Mutations in a minibinder against bacterial orotate phosphoribosyltransferase

The target was a bacterial orotate phosphoribosyltransferase, with this sequence: MTTRPDHGALVRRLFEIGALRFGEFTLKSGITSPFYIDLRVVISHPDVLARIGALMAQAVSRCRADRIAGIPYAGLPVAVATSLAGNVPLIYPRREEKAYGTKKRIEGLYTPGEQVVVIDDIITDGASKFEAIQPLEEAGLVVKDLVILIDREQGGRERLAARGYTLHAVLTISQCLDELERAGLVPAGLAGTARAFVRATRFA

The starting minibinder had this sequence: GRPKTPEEKAMEAFGKAFERLAEKALKEPDEKKRREFARIIAEAISVLLANADLLSPDRVARLKELREELEKLFQ

Predicted starting complex, target first:
């Protein structure tokens, strides 16, 4: 699979701003990780955020979508950018239940029966996506497609497909590694090791 | 010695991650899954060891030991 020219430029820019990094990182859990993806930094770069929104809106336009649903919290900035770029209405499921009254967990306006594309920044094994989909479907919305900026190739596509959902990823981690190596931003030895790591962690 | 480069730091982090994956593979109870996992991790360690000059000697020694253990599982 060949990275498209406009996707390649995005990958290089994500690396430049520190959203994709290699090194020795201590995660919140205390585990050492050899690379780090932090898409939160994108919100401080309006040009990058707008570019992401445009690319994701193109993916949404190829789906049946009455509106999009962003996954809180990390997916919301990208979902807003996508909504603005594609002129598509946005809703989102709350992370917490309301303490009183109704069990409504969705912010924004919708009508039961409408078809919604789910928007998020990253997918790994896909398990957390079902938690976000559940309140949408319980509200009577139809979900078939997810549009996500980065697929880390950790089985999420297959897990979603097994449940009848289609993943549309703008980028895969393999495409990111290929572009960074091609552009001379990551040495071939490091890129090769990272690819082996992606394959190995999928079996974990 | 000089401070480690970002590449050297990343390679050490991969080494630690592969050691952890190797230990997990050795403990996998399903024989068929264990053999496949062991093959994949041993191959990944070989890729990493092709760049052994970017790793500490202790890391290299440990990875070689683990690869040898994994290789016994799938011959």

All complexes described here were modeled, and the binding outcomes are predictions drawn from them rather than measurements.

The first step put F18->A in the binder's first helix and K33->A in its second. Predicted binding was far weaker. F18 had rested against target T193, A196 and F197, whereas K33 only grazed target F203, and the mutant could not be placed reliably. Loss of the aromatic ring is the likelier cause, although the mutations were not separated. The starting sequence remained the working design.

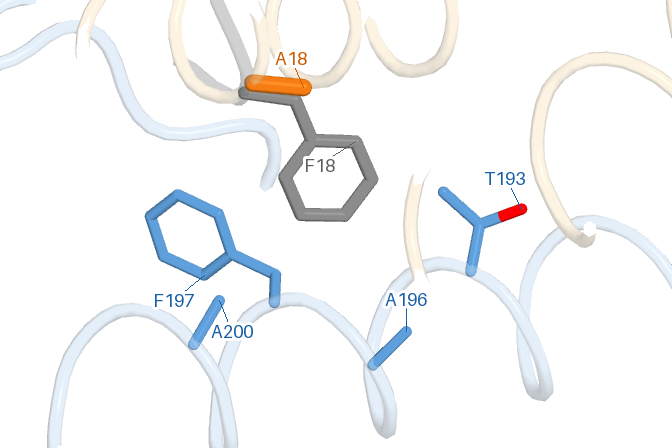
Binder F18->A beside target T193, A196, F197 and A200, with the old side chain gray, the new one orange and target residues blue. In every panel, a dashed line is a polar contact in that particular model; the text follows the consensus of the predictions, so the two can differ.

The second step combined F14->E and F18->Y on the first helix, and was predicted to weaken binding greatly. Binder F14 had lain among target P34, F35, L190, T193, A194 and F197. No dependable complex emerged, plausibly because a carboxylate at position 14 and a hydroxyl at 18 would be costly to bury against this largely nonpolar surface. Neither was kept.

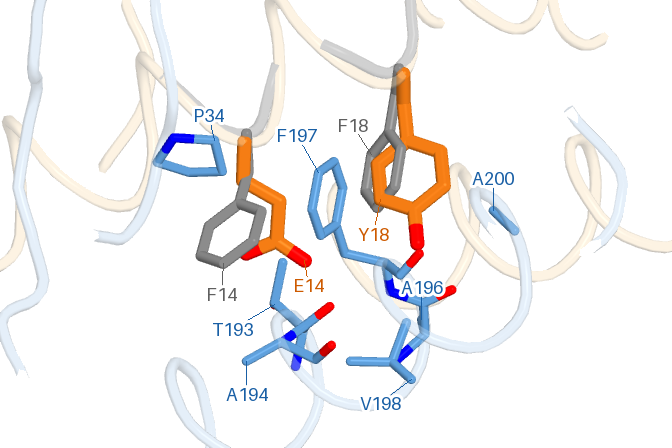
Binder F14->E and F18->Y, overlaid on the earlier pose, with target P34, T193, A194, A196 and F197.

With A10->L and F14->A, also on the first helix, the model found the design far less likely to bind. A10 had touched target F22 and L190, next to the patch covered by binder F14. The mutant's position was uncertain, suggesting that added bulk at 10 could not make up for removing the neighboring ring. The pair was discarded.

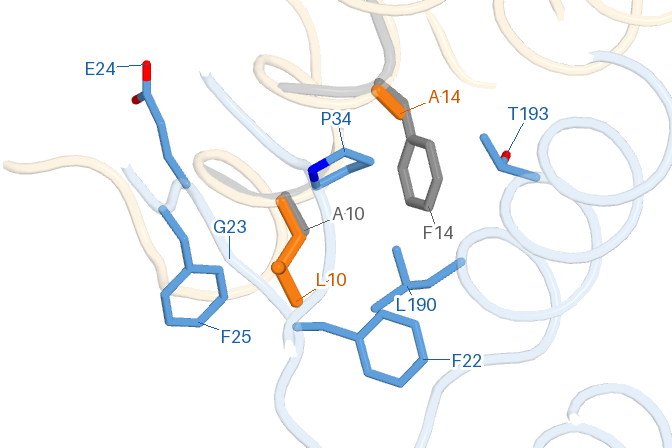
Binder F14->A and A10->L, overlaid on the earlier pose, with target F22, P34, L190 and T193.

The first-helix mutations A10->V and R20->Q were predicted to strengthen binding. Valine retained alanine's contacts with target F22 and L190 while offering more nonpolar surface. R20 had leaned against target I31, whereas Q20 hydrogen-bonded to both the backbone and the side chain of target T32, as suits an amide that can donate and accept. Either change could have outweighed the contacts lost between binder M11 and target T193 and between binder F14 and target F35. This variant became the working design.

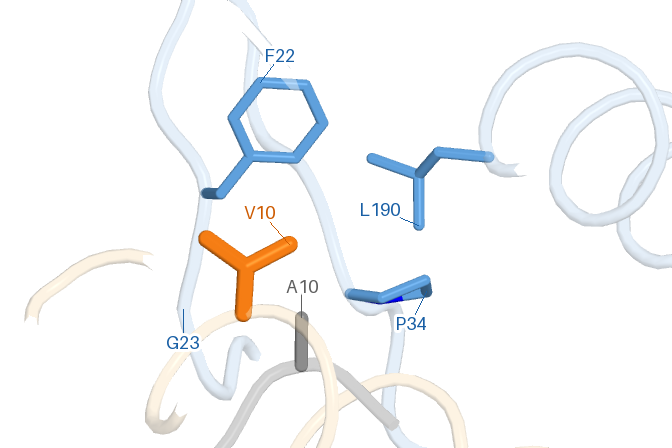
Binder A10->V with target F22, G23, P34 and L190.

Next came K16->N in the first helix and N51->W in the second, which left predicted binding about the same. K16 had formed a salt bridge with target E24, but the shorter, neutral asparagine only brushed target E24 and T32. W51 preserved a hydrogen bond to the backbone of target A188 and lay against that residue and P187, while binder E7 lost its contact with target P187. Gains and losses may have canceled, and the working design stood.

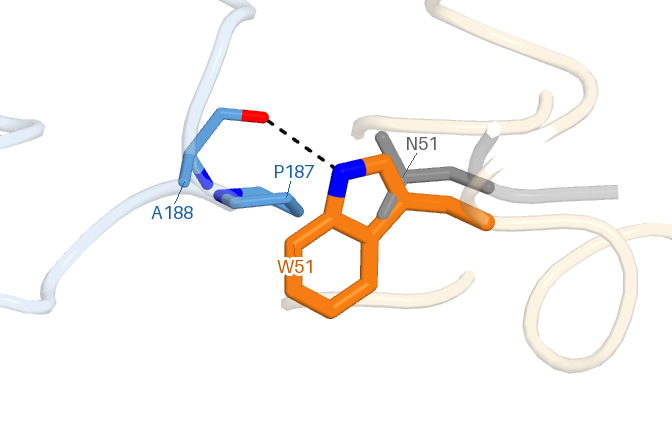
Binder N51->W with target P187 and A188.

The sixth step, F14->I with L21->V in the first helix, gave much weaker predicted binding. In the working design F14 met target F22, P34, L190, T193 and A194, and L21 met target I31 and F197. The mutant had no convincing placement and was dropped. Both replacements were hydrophobic but smaller and branched near the backbone, so reach and shape probably mattered as well as nonpolar character.

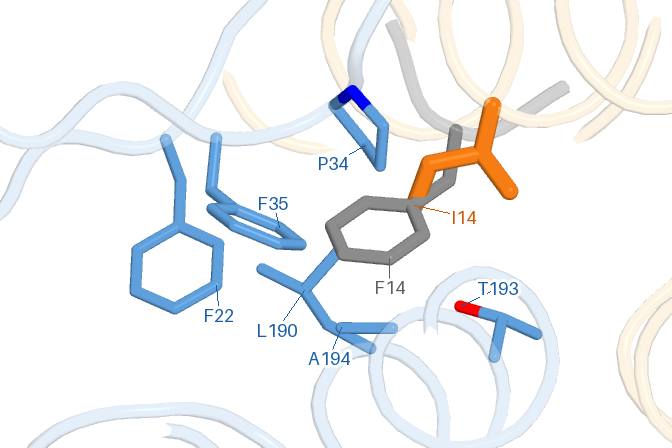
Binder F14->I with target F22, P34, F35, L190, T193 and A194.

K24->Q in the first helix and K33->R in the second made the design more likely to bind, by the model. Binder K24 had rested on target A204, whereas glutamine only skimmed target I31 and A204. R33 kept the lysine's hydrogen bond to the backbone of target F203 but not its packing against that residue. These contacts do not explain the gain. Both mutations entered the working design.

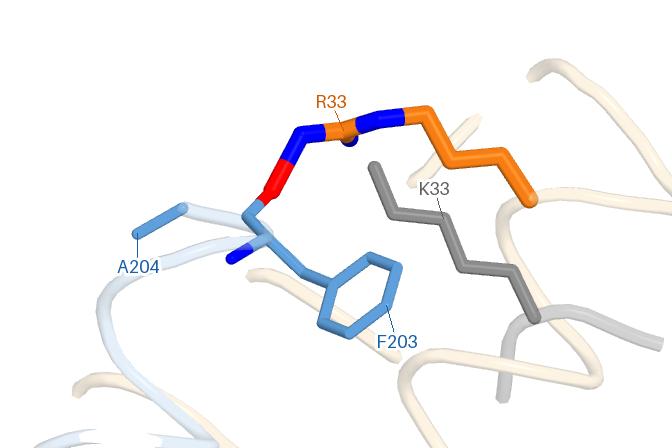
Binder K33->R with target F203 and A204.

When L21->Y in the first helix was paired with E36->Y in the second, predicted binding fell sharply. L21 had contacted target F197 and E36 had contacted target F203, but the mutant yielded no trustworthy arrangement. Although both sites faced aromatic residues, one or both may have lacked room for a rigid phenol ring. Neither tyrosine was retained.

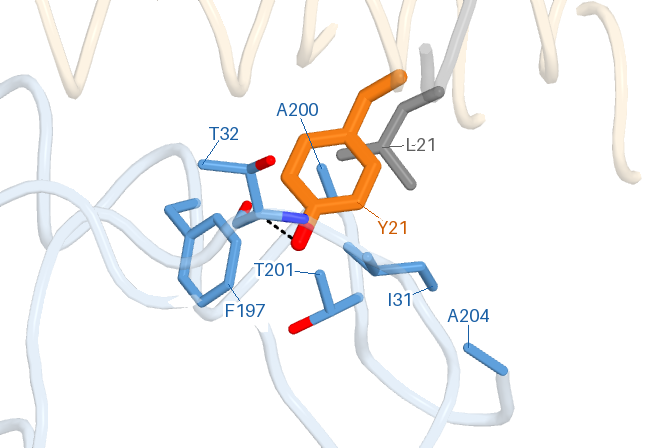
Binder L21->Y with target I31, F197, A200 and T201.

The ninth step introduced M11->S in the first helix and E43->L in the second, and was predicted to weaken binding. M11 had reached target L190, while E43 made only a marginal contact with target R199. Neither replacement touched the target consistently. Serine was probably too short and polar to stand in for methionine, though losing a negative charge near the target arginine may also have counted. The working design was unchanged.

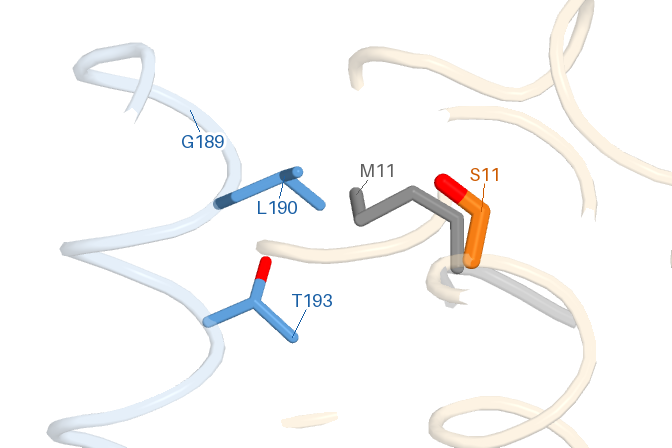
Binder M11->S with target G189, L190 and T193.

V10->A and Q20->R restored two starting residues of the first helix, and predicted binding was weaker. Alanine touched target F22 and G23 but no longer L190. Arginine held no lasting contact, giving up glutamine's packing against target I31 and its hydrogen bonds to target T32. Binder K16 and A17 also lost touch with that threonine, although binder M11 regained target T193. The result supported V10 and Q20 as a pair without ranking them, and both stayed.

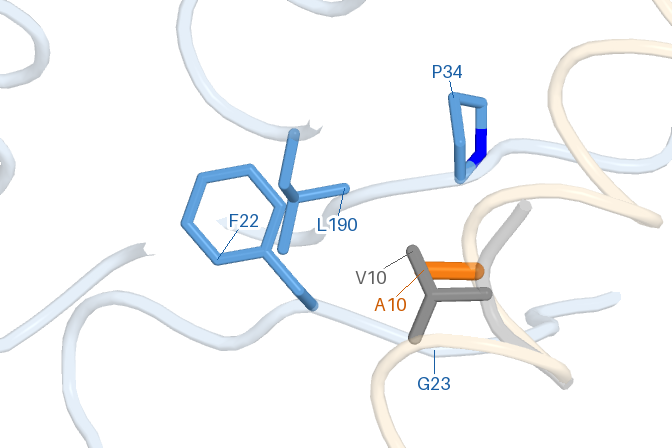
Binder V10->A with target F22, G23, P34 and L190.

On the second helix, I40->V and N51->Q together were predicted to strengthen binding. I40 had contacted target A200 and F203; valine kept these and added R199. N51 had by now only a glancing contact with target G189 and T193, whereas the longer glutamine settled against G189. A smaller residue at 40 may have let the helices sit closer, or the extra reach at 51 may have helped. Both were carried into the working design.

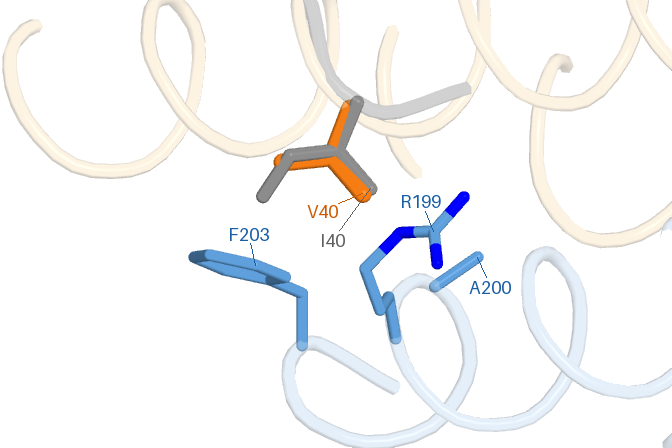
Binder I40->V with target R199, A200 and F203.

The twelfth step made F14->L in the first helix and V40->F in the second. By the model, this design was much less likely to bind. F14 had spanned target P34, L190, T193, A194 and F197, and V40 had fitted against target R199, A200 and F203. No reliable complex formed, perhaps because leucine underfilled one site or phenylalanine crowded the other. The variant was set aside.

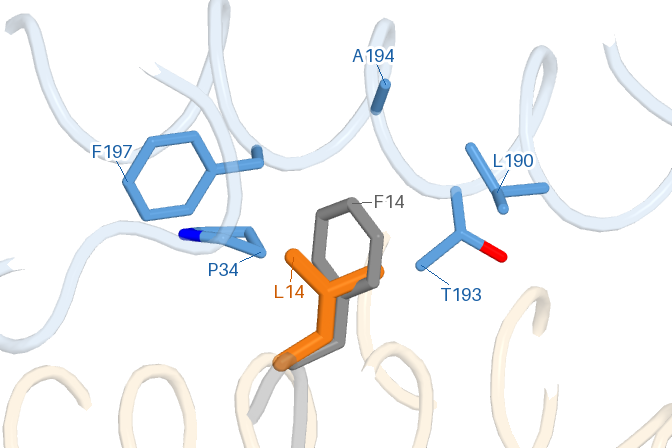
Binder F14->L, overlaid on the earlier pose, with target P34, L190, T193, A194 and F197.

After V10->I in the first helix and E31->P in the second, predicted binding was essentially unchanged. Isoleucine met target F22 and L190 just as valine had, and binder position 31 made no persistent contact with either side chain. Position 10 thus appeared to tolerate an extra carbon without clear benefit. The working design kept V10 and E31.

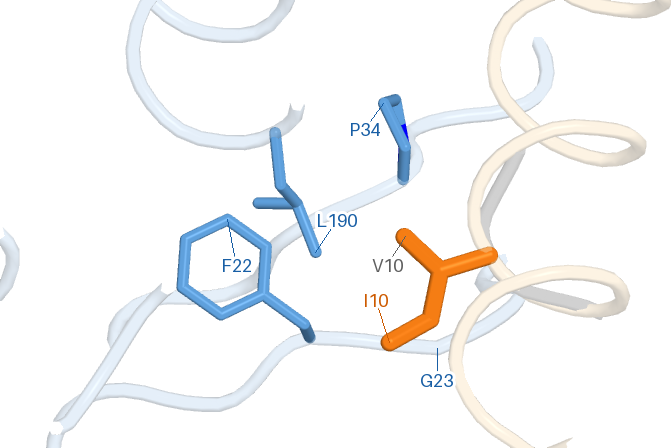
Binder V10->I with target F22, G23, P34 and L190.

The first-helix pair M11->V and F14->D was predicted to weaken binding severely. Both original residues had touched target L190, with F14 also covering the patch around target P34 and F197. The model could not settle on a bound position. As with the earlier glutamate, a charge in place of the ring was a probable cause, though shortening residue 11 may have contributed. Both were rejected.

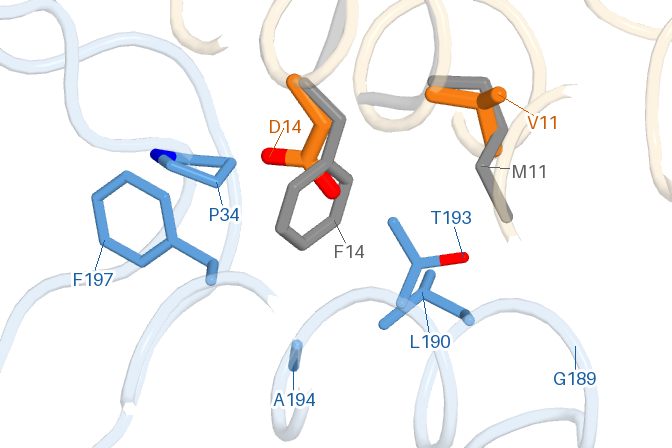
Binder F14->D and M11->V, overlaid on the earlier pose, with target P34, L190, T193 and F197.

The fifteenth step, A13->F with K16->H in the first helix, gave far weaker predicted binding. A13 had sat against target E24 and P34, while K16 paired with the charge of target E24 and lay along T32. The mutant lacked a credible binding arrangement and was not kept. Since the salt bridge had been lost earlier with little net effect, crowding at position 13 is the more plausible explanation, but it was not tested alone.

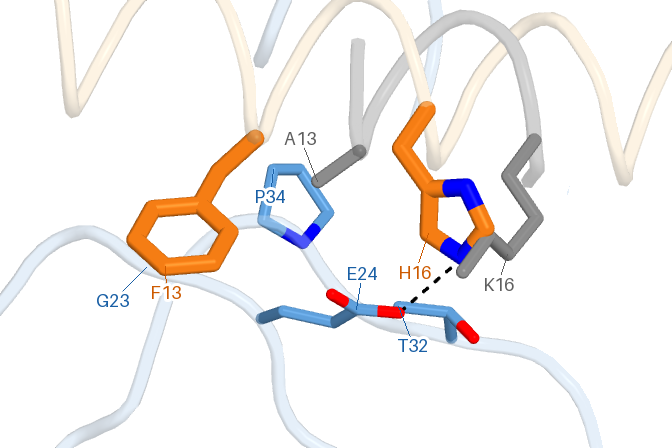
Binder A13->F and K16->H with target G23, E24, T32 and P34.

V10->Q in the first helix and F37->V in the second left the design far less likely to bind, according to the model. Glutamine still touched target F22 and L190, but brought a polar amide to nonpolar partners. F37 had contacted target F203 and A204, whereas valine reached only F203. Binder A13 also lost target P34, and binder E36 lost target F203, suggesting a looser fit along both helices. The working design stood.

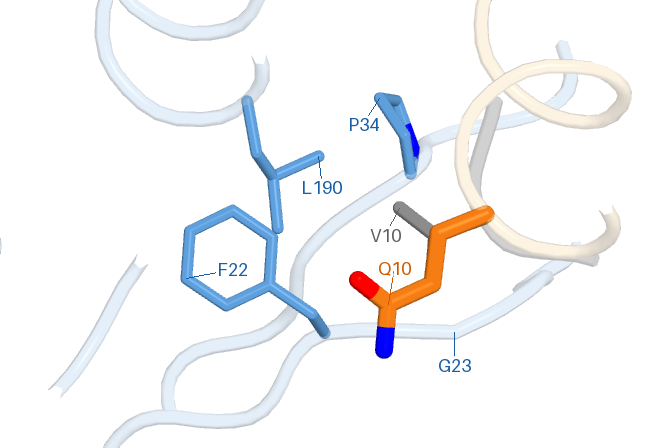
Binder V10->Q with target F22, G23, P34 and L190.

With A17->M in the first helix and R33->T in the second, predicted binding dropped steeply. A17 had nestled against target T32 and F197, and R33 had hydrogen-bonded to the backbone of target F203. The mutant could not be positioned with confidence. Methionine may have been too large for the alanine's space, or threonine too short to reach the target backbone. Neither was adopted.

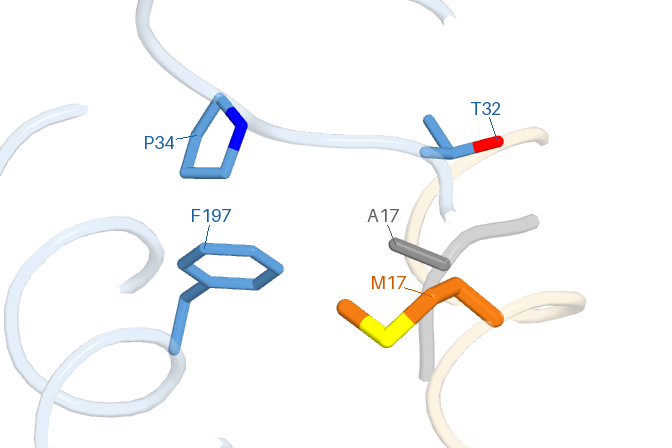
Binder A17->M with target T32, P34 and F197.

The second-helix mutations E36->D and A44->V were predicted to weaken binding greatly. E36 had lain against target F203, which the shorter aspartate scarcely reached. Valine kept alanine's contact with target A196 and added A200, and binder E7 regained target P187. However, binder L21 lost target F197, and binder V40 lost target R199 and A200. Extra bulk at 44 may have wedged the surfaces apart, though the change at 36 could share the blame. The pair was discarded.

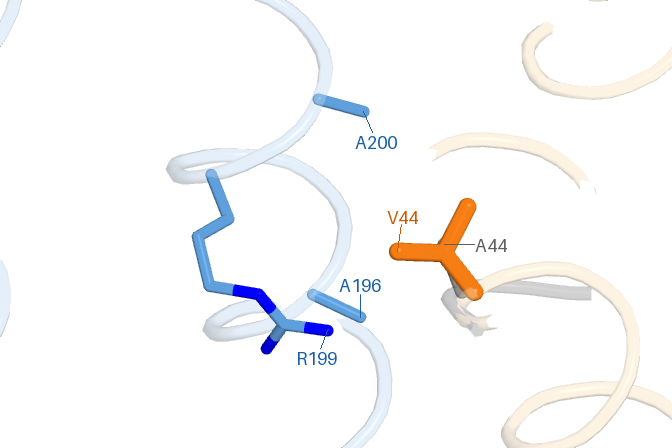
Binder A44->V with target A196, R199 and A200.

The best design overall was the working design from the eleventh step, carrying A10->V, R20->Q, K24->Q, K33->R, I40->V and N51->Q. Its predicted binding was far stronger than that of the start, and its interface was modeled with confidence. Its sequence was: GRPKTPEEKVMEAFGKAFEQLAEQALKEPDEKRRREFARVIAEAISVLLAQADLLSPDRVARLKELREELEKLFQ

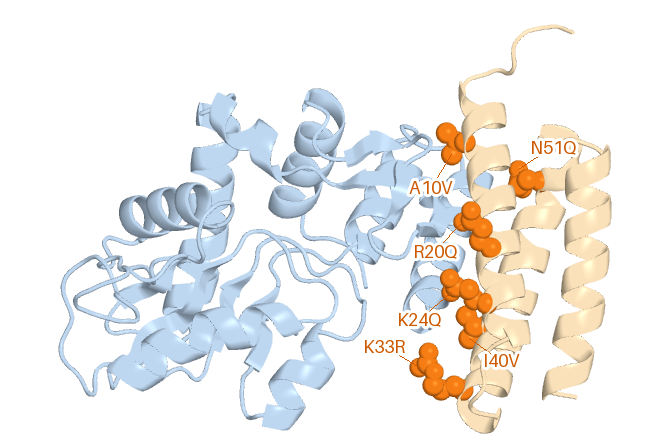
The whole final complex, with the target pale blue, the binder pale orange and side chains that differ from the start as orange spheres.

Against this target, the predictions favor a nonpolar core built on binder F14 and F18, supported by M11 and L21, covering target P34 and the helical face from L190 to T201. They favor valine or isoleucine at binder position 10, against target F22 and L190, together with glutamine at 20 to hydrogen-bond with target T32. On the binder's second helix, the preferred set is R33, E36, F37 and a compact V40 around target F203, with Q51 against target G189.

Because mutations came in pairs, these individual preferences remain inferences. The clearest warning is against replacing binder F14, since every variant that did so was predicted to bind far more weakly. The predictions also argue against polar residues at binder positions 10 and 11, aromatic rings at 21 and 40, and enlarging the alanines at 13, 17 and 44, whose small size appears to let the surrounding side chains reach the target.